Researcher: The target is serine acetyltransferase from Synechococcales, possibly just one domain of it: MMRRIIKADSKYTLIELLRLDVLRFYYLSYGNEDQPPQGLRLWLCLLSTRVAPTLLHRLSHFFFLRRLGVIAKLFSSCNAVLFGIEIASSCQIGPGLFLPHTQGTVLGAWSIGSNVTIFQGVTLGARSLDFNPKPATRPTIGNGVTIGAGAKVLGGIVLGDNCRVGANSVVLSDIPSGSLAVGVPARVILNS

The starting binder is a 63-residue minibinder: SSDDKITNFLYSLERIFDKLKDEYDEANRKAEGPDAGEEGRARRLVEMFARFFEEAAELAAQL

Predicted structure:
Amino acid sequence: MMRRIIKADSKYTLIELLRLDVLRFYYLSYGNEDQPPQGLRLWLCLLSTRVAPTLLHRLSHFFFLRRLGVIAKLFSSCNAVLFGIEIASSCQIGPGLFLPHTQGTVLGAWSIGSNVTIFQGVTLGARSLDFNPKPATRPTIGNGVTIGAGAKVLGGIVLGDNCRVGANSVVLSDIPSGSLAVGVPARVILNS
Amino acid sequence: SSDDKITNFLYSLERIFDKLKDEYDEANRKAEGPDAGEEGRARRLVEMFARFFEEAAELAAQL
Repeated sequence: MMRRIIKADSKYTLIELLRLDVLRFYYLSYGNEDQPPQGLRLWLCLLSTRVAPTLLHRLSHFFFLRRLGVIAKLFSSCNAVLFGIEIASSCQIGPGLFLPHTQGTVLGAWSIGSNVTIFQGVTLGARSLDFNPKPATRPTIGNGVTIGAGAKVLGGIVLGDNCRVGANSVVLSDIPSGSLAVGVPARVILNS
Repeated sequence: SSDDKITNFLYSLERIFDKLKDEYDEANRKAEGPDAGEEGRARRLVEMFARFFEEAAELAAQL
């Protein structure tokens, strides 16, 4: 039987996710321009090195959900070889993922929300070896979260919506929405 | 507009793939005897992708 993750993902088709990924990339790259790309120009943005890693993950996840695991693994392996990023095929990611840089990043989260920004050298994953991803052992990342370069977010913890993780921080506990977490181990600075 | 045609084409490809994947899964459930084994599943998988690319090419010719 399909798990609850698939129900949460049913809001968006593959093409809808990719469209929204490109639009967020465009907005963040060119600011408040009144003419976002449409048609072919929009879809050619998928070839940008800033979007292609997200495209490869979305293809990997698409085939993963359809029980075509070998094909899913091919796409995730291409991502590792081409961009130095490993994203779990099982990881559900909302629209608008933005990866300014990718090298050295491992995204082994249970799920990632919408409009998340993740810099290079980031690790999302379990504290110890886990062969079967679970919410109890892998992080859940809320909407609008920003994760600074080199940060480690480990365990079955929740990063609340719009929180921020400082560069090179090690996060081992839940982070409230809107809060900043910095340090090794990370300390939470609550939004006033 | 022509911009909508490409986007609609991509949405159609996703729908076609899901249709063919459902047919593949159903064919696997109905298979009996030697056809139910790994060789039969692999043949049906190749056929599913062949049909997908045939339908995709036909749709693309309309752009």

Where does it sit?

Modeller: Its first helix lies across the target's Ile15, Leu40, Trp43, Phe62, Arg66 and Leu68, while its second reaches Phe63 and Ile71. All structures and outcomes here are computed, not measured. We compare each step with the template, the best design so far.

Researcher: The first step changes the binder's aspartate 3 to proline and arginine 29 to glutamate. Asp3 rests against the target's Gln38 and Gly39, while Arg29 has no lasting contact. What should I expect?

Modeller: Stronger predicted binding, so both mutations enter the template. Neither new residue holds a steady contact, but the binder's Asp4 gains a hydrogen bond to the target's Gly39 backbone. Proline may suit the start of the helix, though either mutation could be responsible.

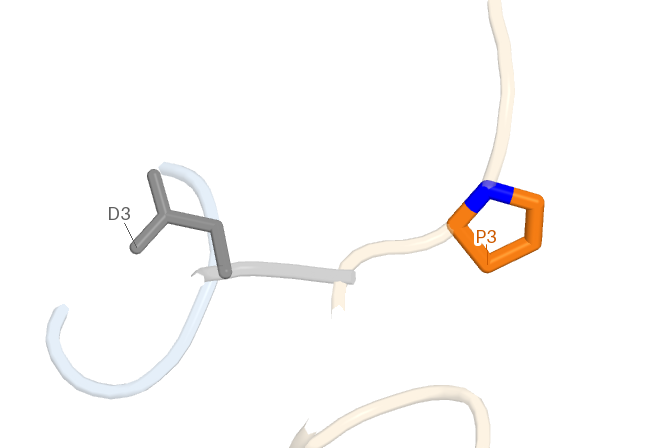
Aspartate 3 to proline, with the old binder overlaid on the new pose; close-ups show old side chains gray, new ones orange and target residues blue, though none is near enough here. Throughout, dashed lines are the polar contacts of just the one model drawn; the text counts only contacts that most of the models share.

Researcher: In the second helix, Leu45 only grazes the target's Leu68. How does leucine 45 to arginine change affinity?

Modeller: The prediction is that it rises, and Arg45 joins the template. It packs against Leu68, probably because its long stem reaches that hydrophobic side chain while its charged tip stays in water.

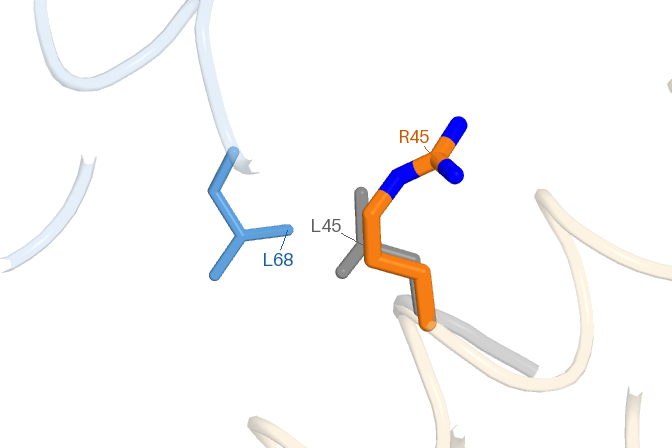
Leucine 45 to arginine, beside the target's Leu68.

Researcher: Leu10 sits against the target's Ile15 and Trp43, and Met48 brushes its Leu68. Does the binder attach better after leucine 10 to phenylalanine and methionine 48 to arginine?

Modeller: No, it is predicted to attach far less well, with no reliable pose. A rigid ring may crowd the space that leucine fills, but Arg48 could also be the cause.

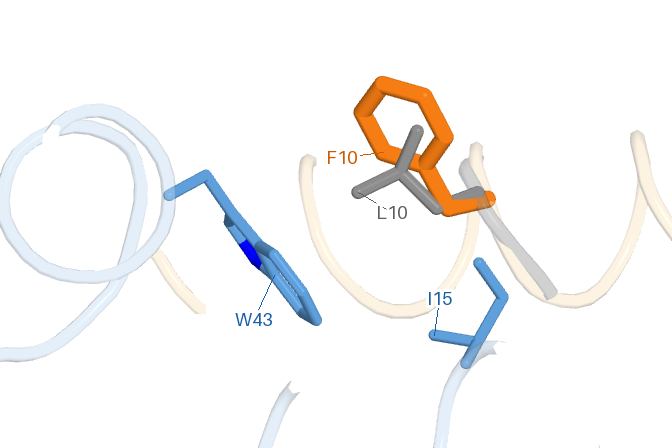
Leucine 10 to phenylalanine, overlaid on the earlier pose by the target's Ile15 and Trp43.

Researcher: Lys21 hydrogen-bonds to the target's Arg66 backbone and lies against Arg66 and Leu68, near the like charge of Arg67. Ala42 has no steady contact. Is lysine 21 to tyrosine with alanine 42 to leucine an upgrade?

Modeller: No, it's a predicted sideways move, so the template stays. Tyr21 keeps the Arg66 contacts and removes the charge, while Leu42 stays off the target. The binder's Phe49 gains Leu68, but Tyr21 loses it, Phe17 loses Arg66 and Leu68, and Glu14 loses Phe62. Gains and losses may cancel.

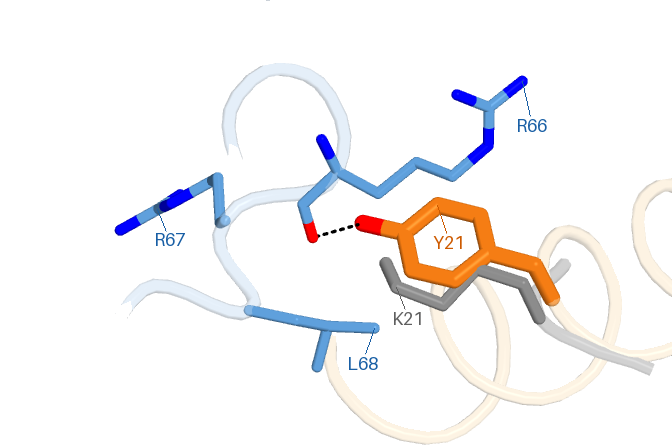
Lysine 21 to tyrosine, with the target's Arg66, Arg67 and Leu68.

Researcher: Thr7 packs against the target's Trp43 and hydrogen-bonds to it. What would you expect from threonine 7 to glutamate?

Modeller: Weaker binding, most likely. Glu7 still touches Trp43 but trades the hydrogen bond for a salt bridge to the target's Arg19. An exposed ion pair may be worth less than threonine's close fit.

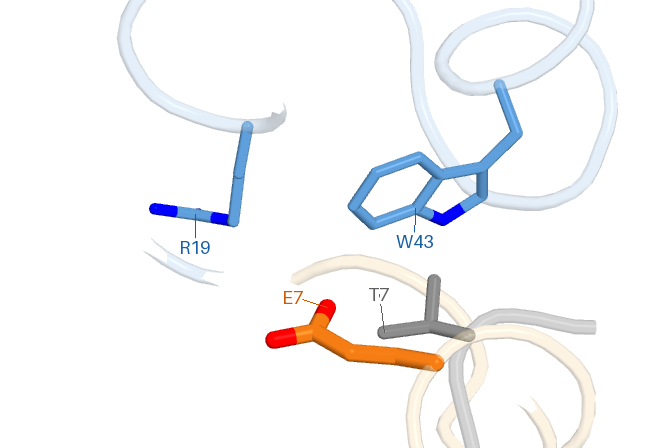
Threonine 7 to glutamate, with the target's Arg19 and Trp43.

Researcher: The binder's Gly40, in its second helix, makes no lasting target contact. What does glycine 40 to alanine do to affinity?

Modeller: It lowers the predicted affinity. Ala40 stays clear of the target too, so the contacts offer no explanation.

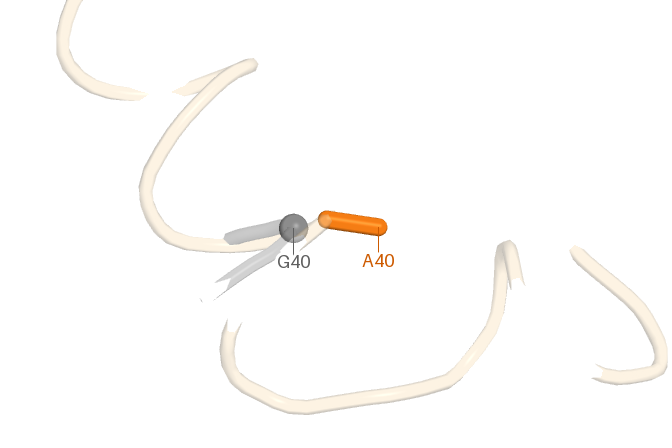
Glycine 40 to alanine, with no target residue close enough to draw.

Researcher: Pro3 has no steady partner, while Asp25 forms a salt bridge with the target's Arg67. Do proline 3 to valine and aspartate 25 to threonine improve attachment?

Modeller: No, modelled attachment is much poorer, and no dependable pose emerges. Both new side chains branch next to the backbone, which may unsettle the helix, but I can't separate their effects.

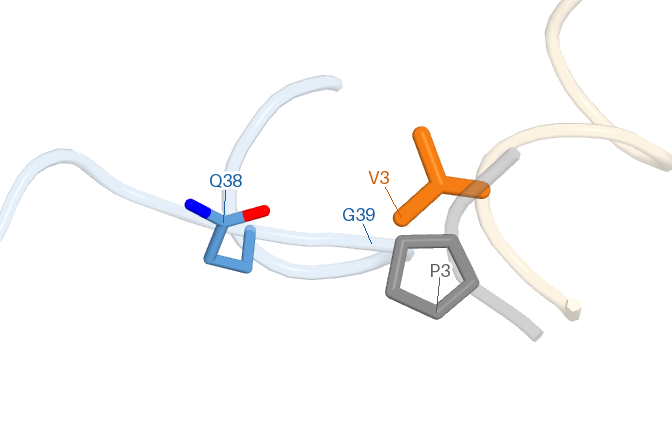
Proline 3 to valine, near the target's Gln38 and Gly39.

Researcher: Ile6 lies on the target's Leu40 and Trp43, and Asp18 pairs with its Arg66. Is isoleucine 6 to methionine with aspartate 18 to glutamate an upgrade?

Modeller: No, it's a large predicted downgrade. Met6 keeps the same partners, and Glu18 keeps the salt bridge while reaching the target's Phe62. However, the binder's Glu14 loses Phe62, and Phe17 loses Arg66 and Leu68. The longer acid may displace its neighbors, though Met6 could contribute.

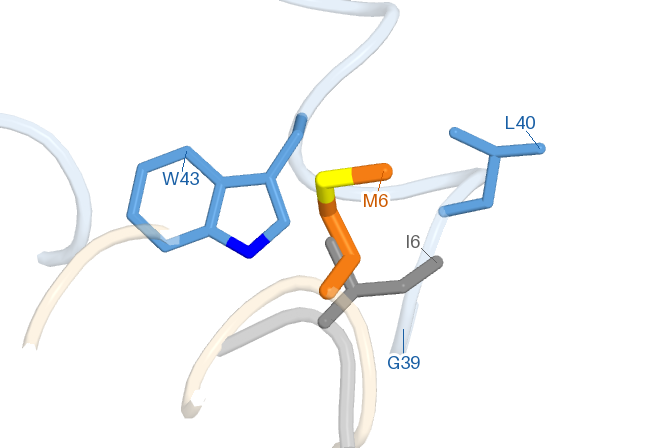
Isoleucine 6 to methionine, with the target's Gly39, Leu40 and Trp43.

Researcher: What would you expect from alanine 42 to leucine alone, at that position off the interface?

Modeller: Expect weaker binding. Leu42 again finds no steady partner, so the cause is unclear. Tyr21 may have offset this cost in the earlier pair.

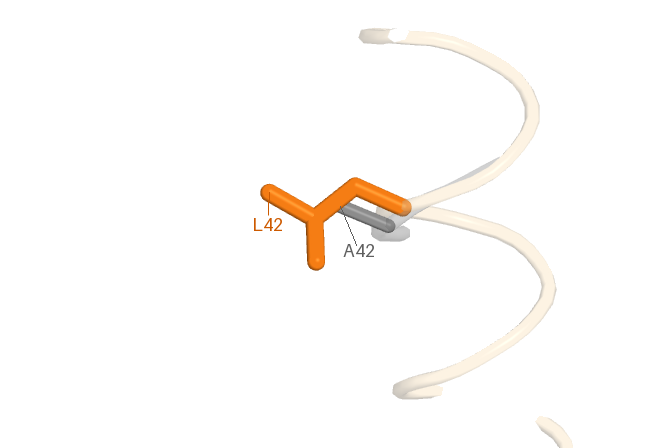
Alanine 42 to leucine, with no target residue in drawing range.

Researcher: The binder's Glu14 touches the target's Thr13, Leu14, Ile15 and Phe62, and hydrogen-bonds to the backbone of Leu14 and Ile15. How does glutamate 14 to alanine affect affinity, along with proline 3 to leucine at the free-standing helix tip?

Modeller: Predicted affinity falls sharply, leaving no trustworthy pose. Glutamate probably caps the exposed backbone amides at the start of a target helix, which alanine cannot do. Leu3 may add to the loss.

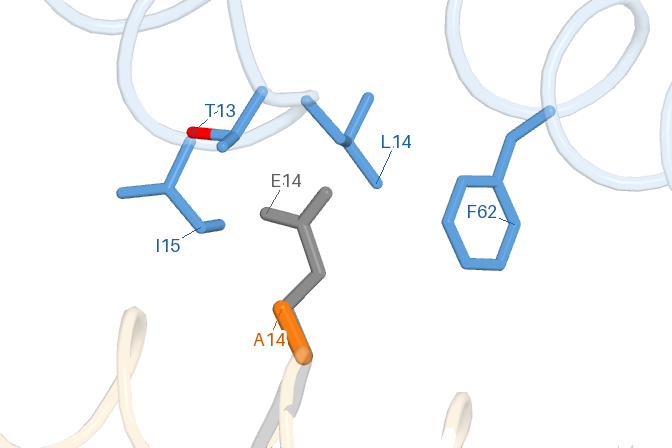
Glutamate 14 to alanine, overlaid on the earlier pose by the target's Thr13, Leu14, Ile15 and Phe62.

Researcher: Lys21 contacts the target's Arg66 and Leu68, and Asp25 pairs with Arg67. Does the binder hold on better after lysine 21 to alanine and aspartate 25 to asparagine?

Modeller: No, about as before in the prediction, and the template stays. Ala21 still touches Arg66, while Asn25 takes over the backbone hydrogen bond and rests on Arg67. The binder's Glu29 now pairs with Arg67, and its Tyr24 and Met48 cover Leu68. Neighbors seem to make up for what is lost.

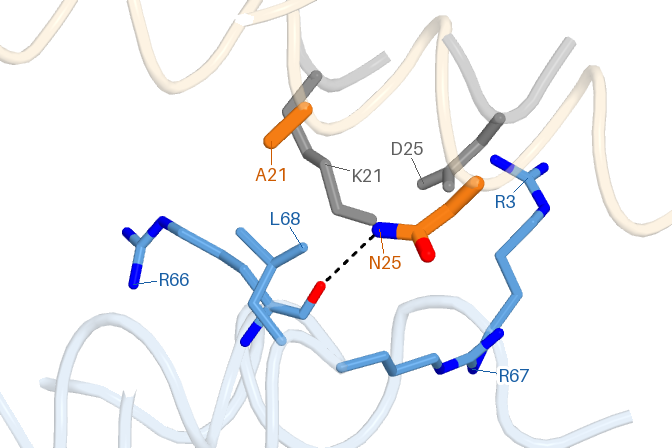
Lysine 21 to alanine and aspartate 25 to asparagine, with the target's Arg3, Arg66, Arg67 and Leu68.

Researcher: Take isoleucine 6 to threonine, against the target's Leu40 and Trp43, with glutamate 14 to leucine, at the backbone of its Leu14 and Ile15. Is that an upgrade?

Modeller: No, a steep downgrade is predicted. Thr6 keeps its partners, but the binder's Leu14 retains only Phe62, and its Tyr11 loses the target's Glu16. The missing backbone hydrogen bonds are the likely cause, although Thr6 isn't tested alone.

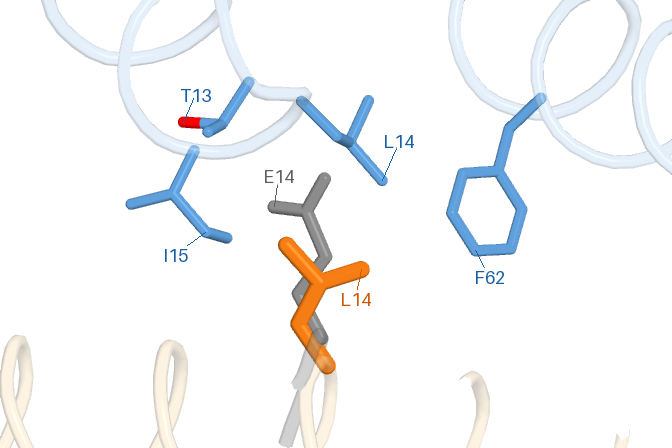
Glutamate 14 to leucine, with the target's Thr13, Leu14, Ile15 and Phe62.

Researcher: Asp18 has that salt bridge to the target's Arg66. What should I expect from aspartate 18 to asparagine?

Modeller: Much weaker predicted binding. Asn18 makes only a hydrogen bond to Arg66, and the binder's Glu14 loses its packing on Thr13 and Ile15. The shape hardly changes, so charge probably matters, and the Glu18 variant hints that length does too.

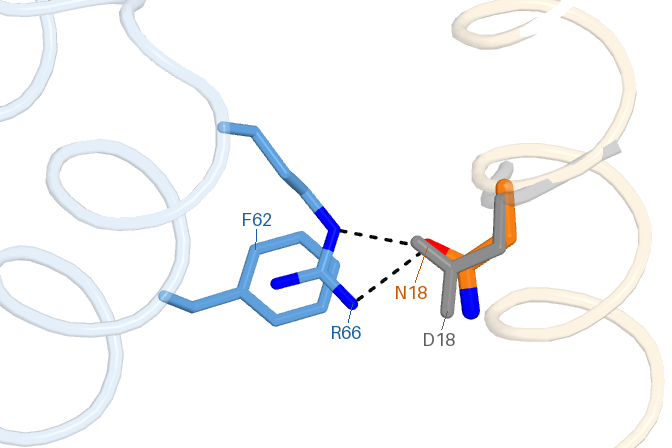
Aspartate 18 to asparagine, with the target's Phe62 and Arg66.

Researcher: Pro3 stands free, and Thr7 bonds to the target's Trp43. How do proline 3 to tyrosine and threonine 7 to tyrosine change affinity?

Modeller: Computed affinity drops a long way. Tyr3 finds no steady partner, while Tyr7 spreads over the target's Ile15, Arg19 and Trp43 without the hydrogen bond. As with Glu7, a wider reach seems not to replace that bond, though losing proline may also count.

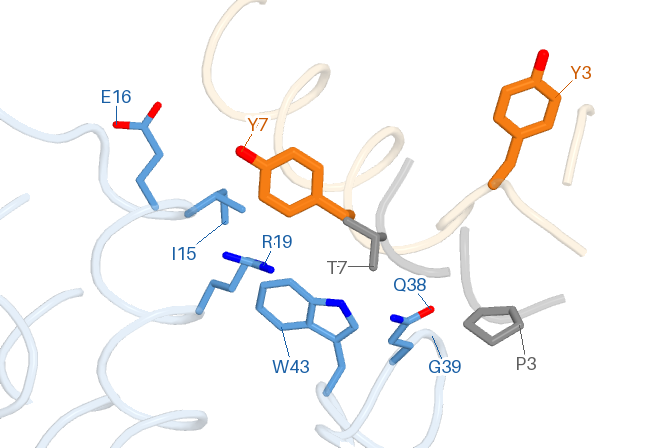
Threonine 7 to tyrosine and proline 3 to tyrosine, with the target's Ile15, Glu16, Arg19, Gln38, Gly39 and Trp43.

Researcher: Glu14 bonds to the target's backbone, and Met48 just reaches its Leu68. Is attachment better after glutamate 14 to proline and methionine 48 to glutamate?

Modeller: No, it is modelled as far worse, with no credible pose. Proline can't make those hydrogen bonds and probably kinks the helix. Glu48's share is unknown.

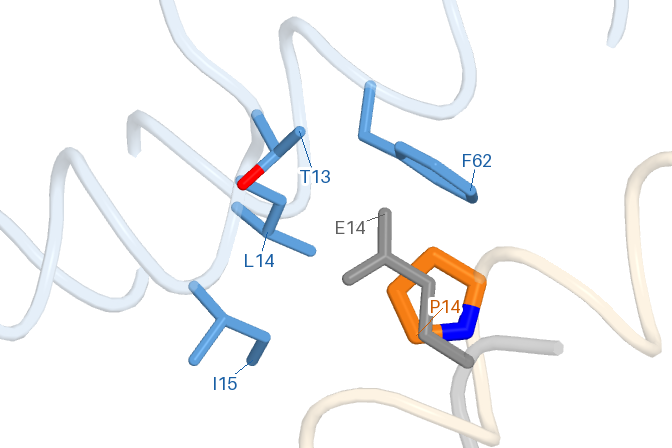
Glutamate 14 to proline, with the target's Thr13, Leu14, Ile15 and Phe62.

Researcher: Lys21 lies on the target's Arg66 and Leu68, close to Arg67. Is lysine 21 to arginine an upgrade?

Modeller: No, it's a major predicted downgrade. Arg21 keeps the Arg66 contacts but loses Leu68. The better-tolerated Tyr21 and Ala21 variants also lose that contact, so a bulkier positive group among target arginines seems the likelier problem.

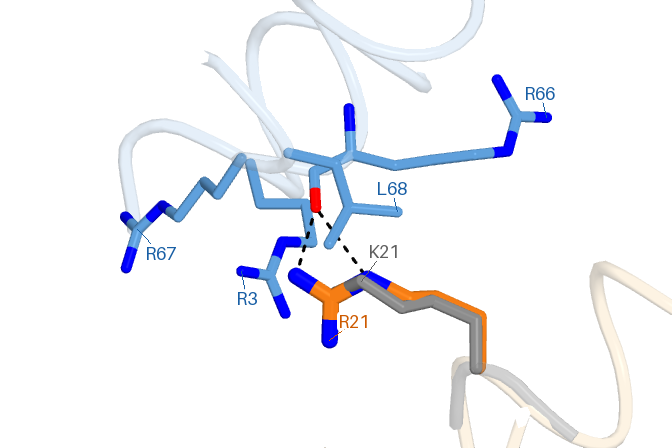
Lysine 21 to arginine, with the target's Arg3, Arg66, Arg67 and Leu68.

Researcher: Phe17 nestles among the target's Phe62, Phe63, Arg66 and Leu68. What would you expect from phenylalanine 17 to alanine?

Modeller: Expect far weaker binding, with no pose I can rely on. Removing the ring probably leaves a gap in this largely hydrophobic patch.

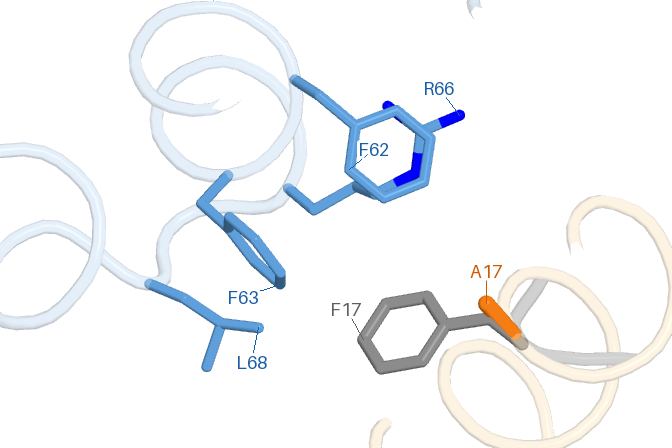
Phenylalanine 17 to alanine, overlaid on the earlier pose by the target's Phe62, Phe63, Arg66 and Leu68.

Researcher: Which design comes out best?

Modeller: The one carrying Pro3, Glu29 and Arg45. Its interface is confidently modelled, and its predicted binding is far better than the start's: SSPDKITNFLYSLERIFDKLKDEYDEANEKAEGPDAGEEGRARRRVEMFARFFEEAAELAAQL

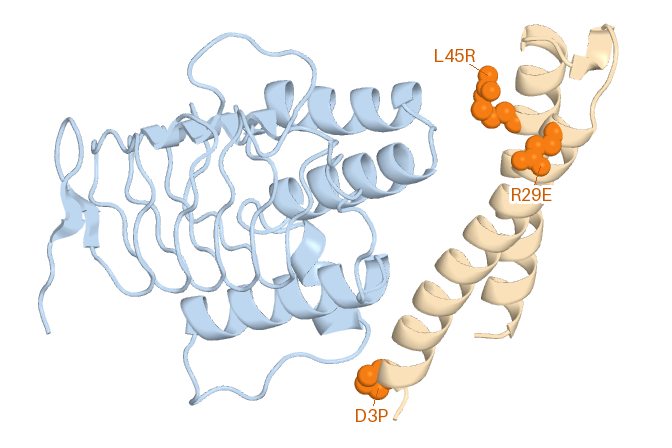
The final complex, target pale blue and binder pale orange, with side chains that differ from the start as orange spheres.

Researcher: What does this target want from a binder?

Modeller: The predictions favor an aromatic ring at binder position 17 against the target's Phe62 and Phe63, a short acid at 18 for Arg66, and a small hydrogen-bonding side chain at 7 for Trp43. They also favor glutamate at 14 for the backbone of Leu14 and Ile15, though every replacement there comes with another mutation.

Around these, the binder's Ile6, Leu10, Tyr11 and Phe49 supply hydrophobic packing, and Arg45 offers a long stem to the target's Leu68. Positions 21 and 25 can change together if the Arg66 backbone and Arg67 still find partners.

The predictions argue against arginine at 21, larger residues at 7, and added bulk at 40 or 42, even though those two lie off the interface.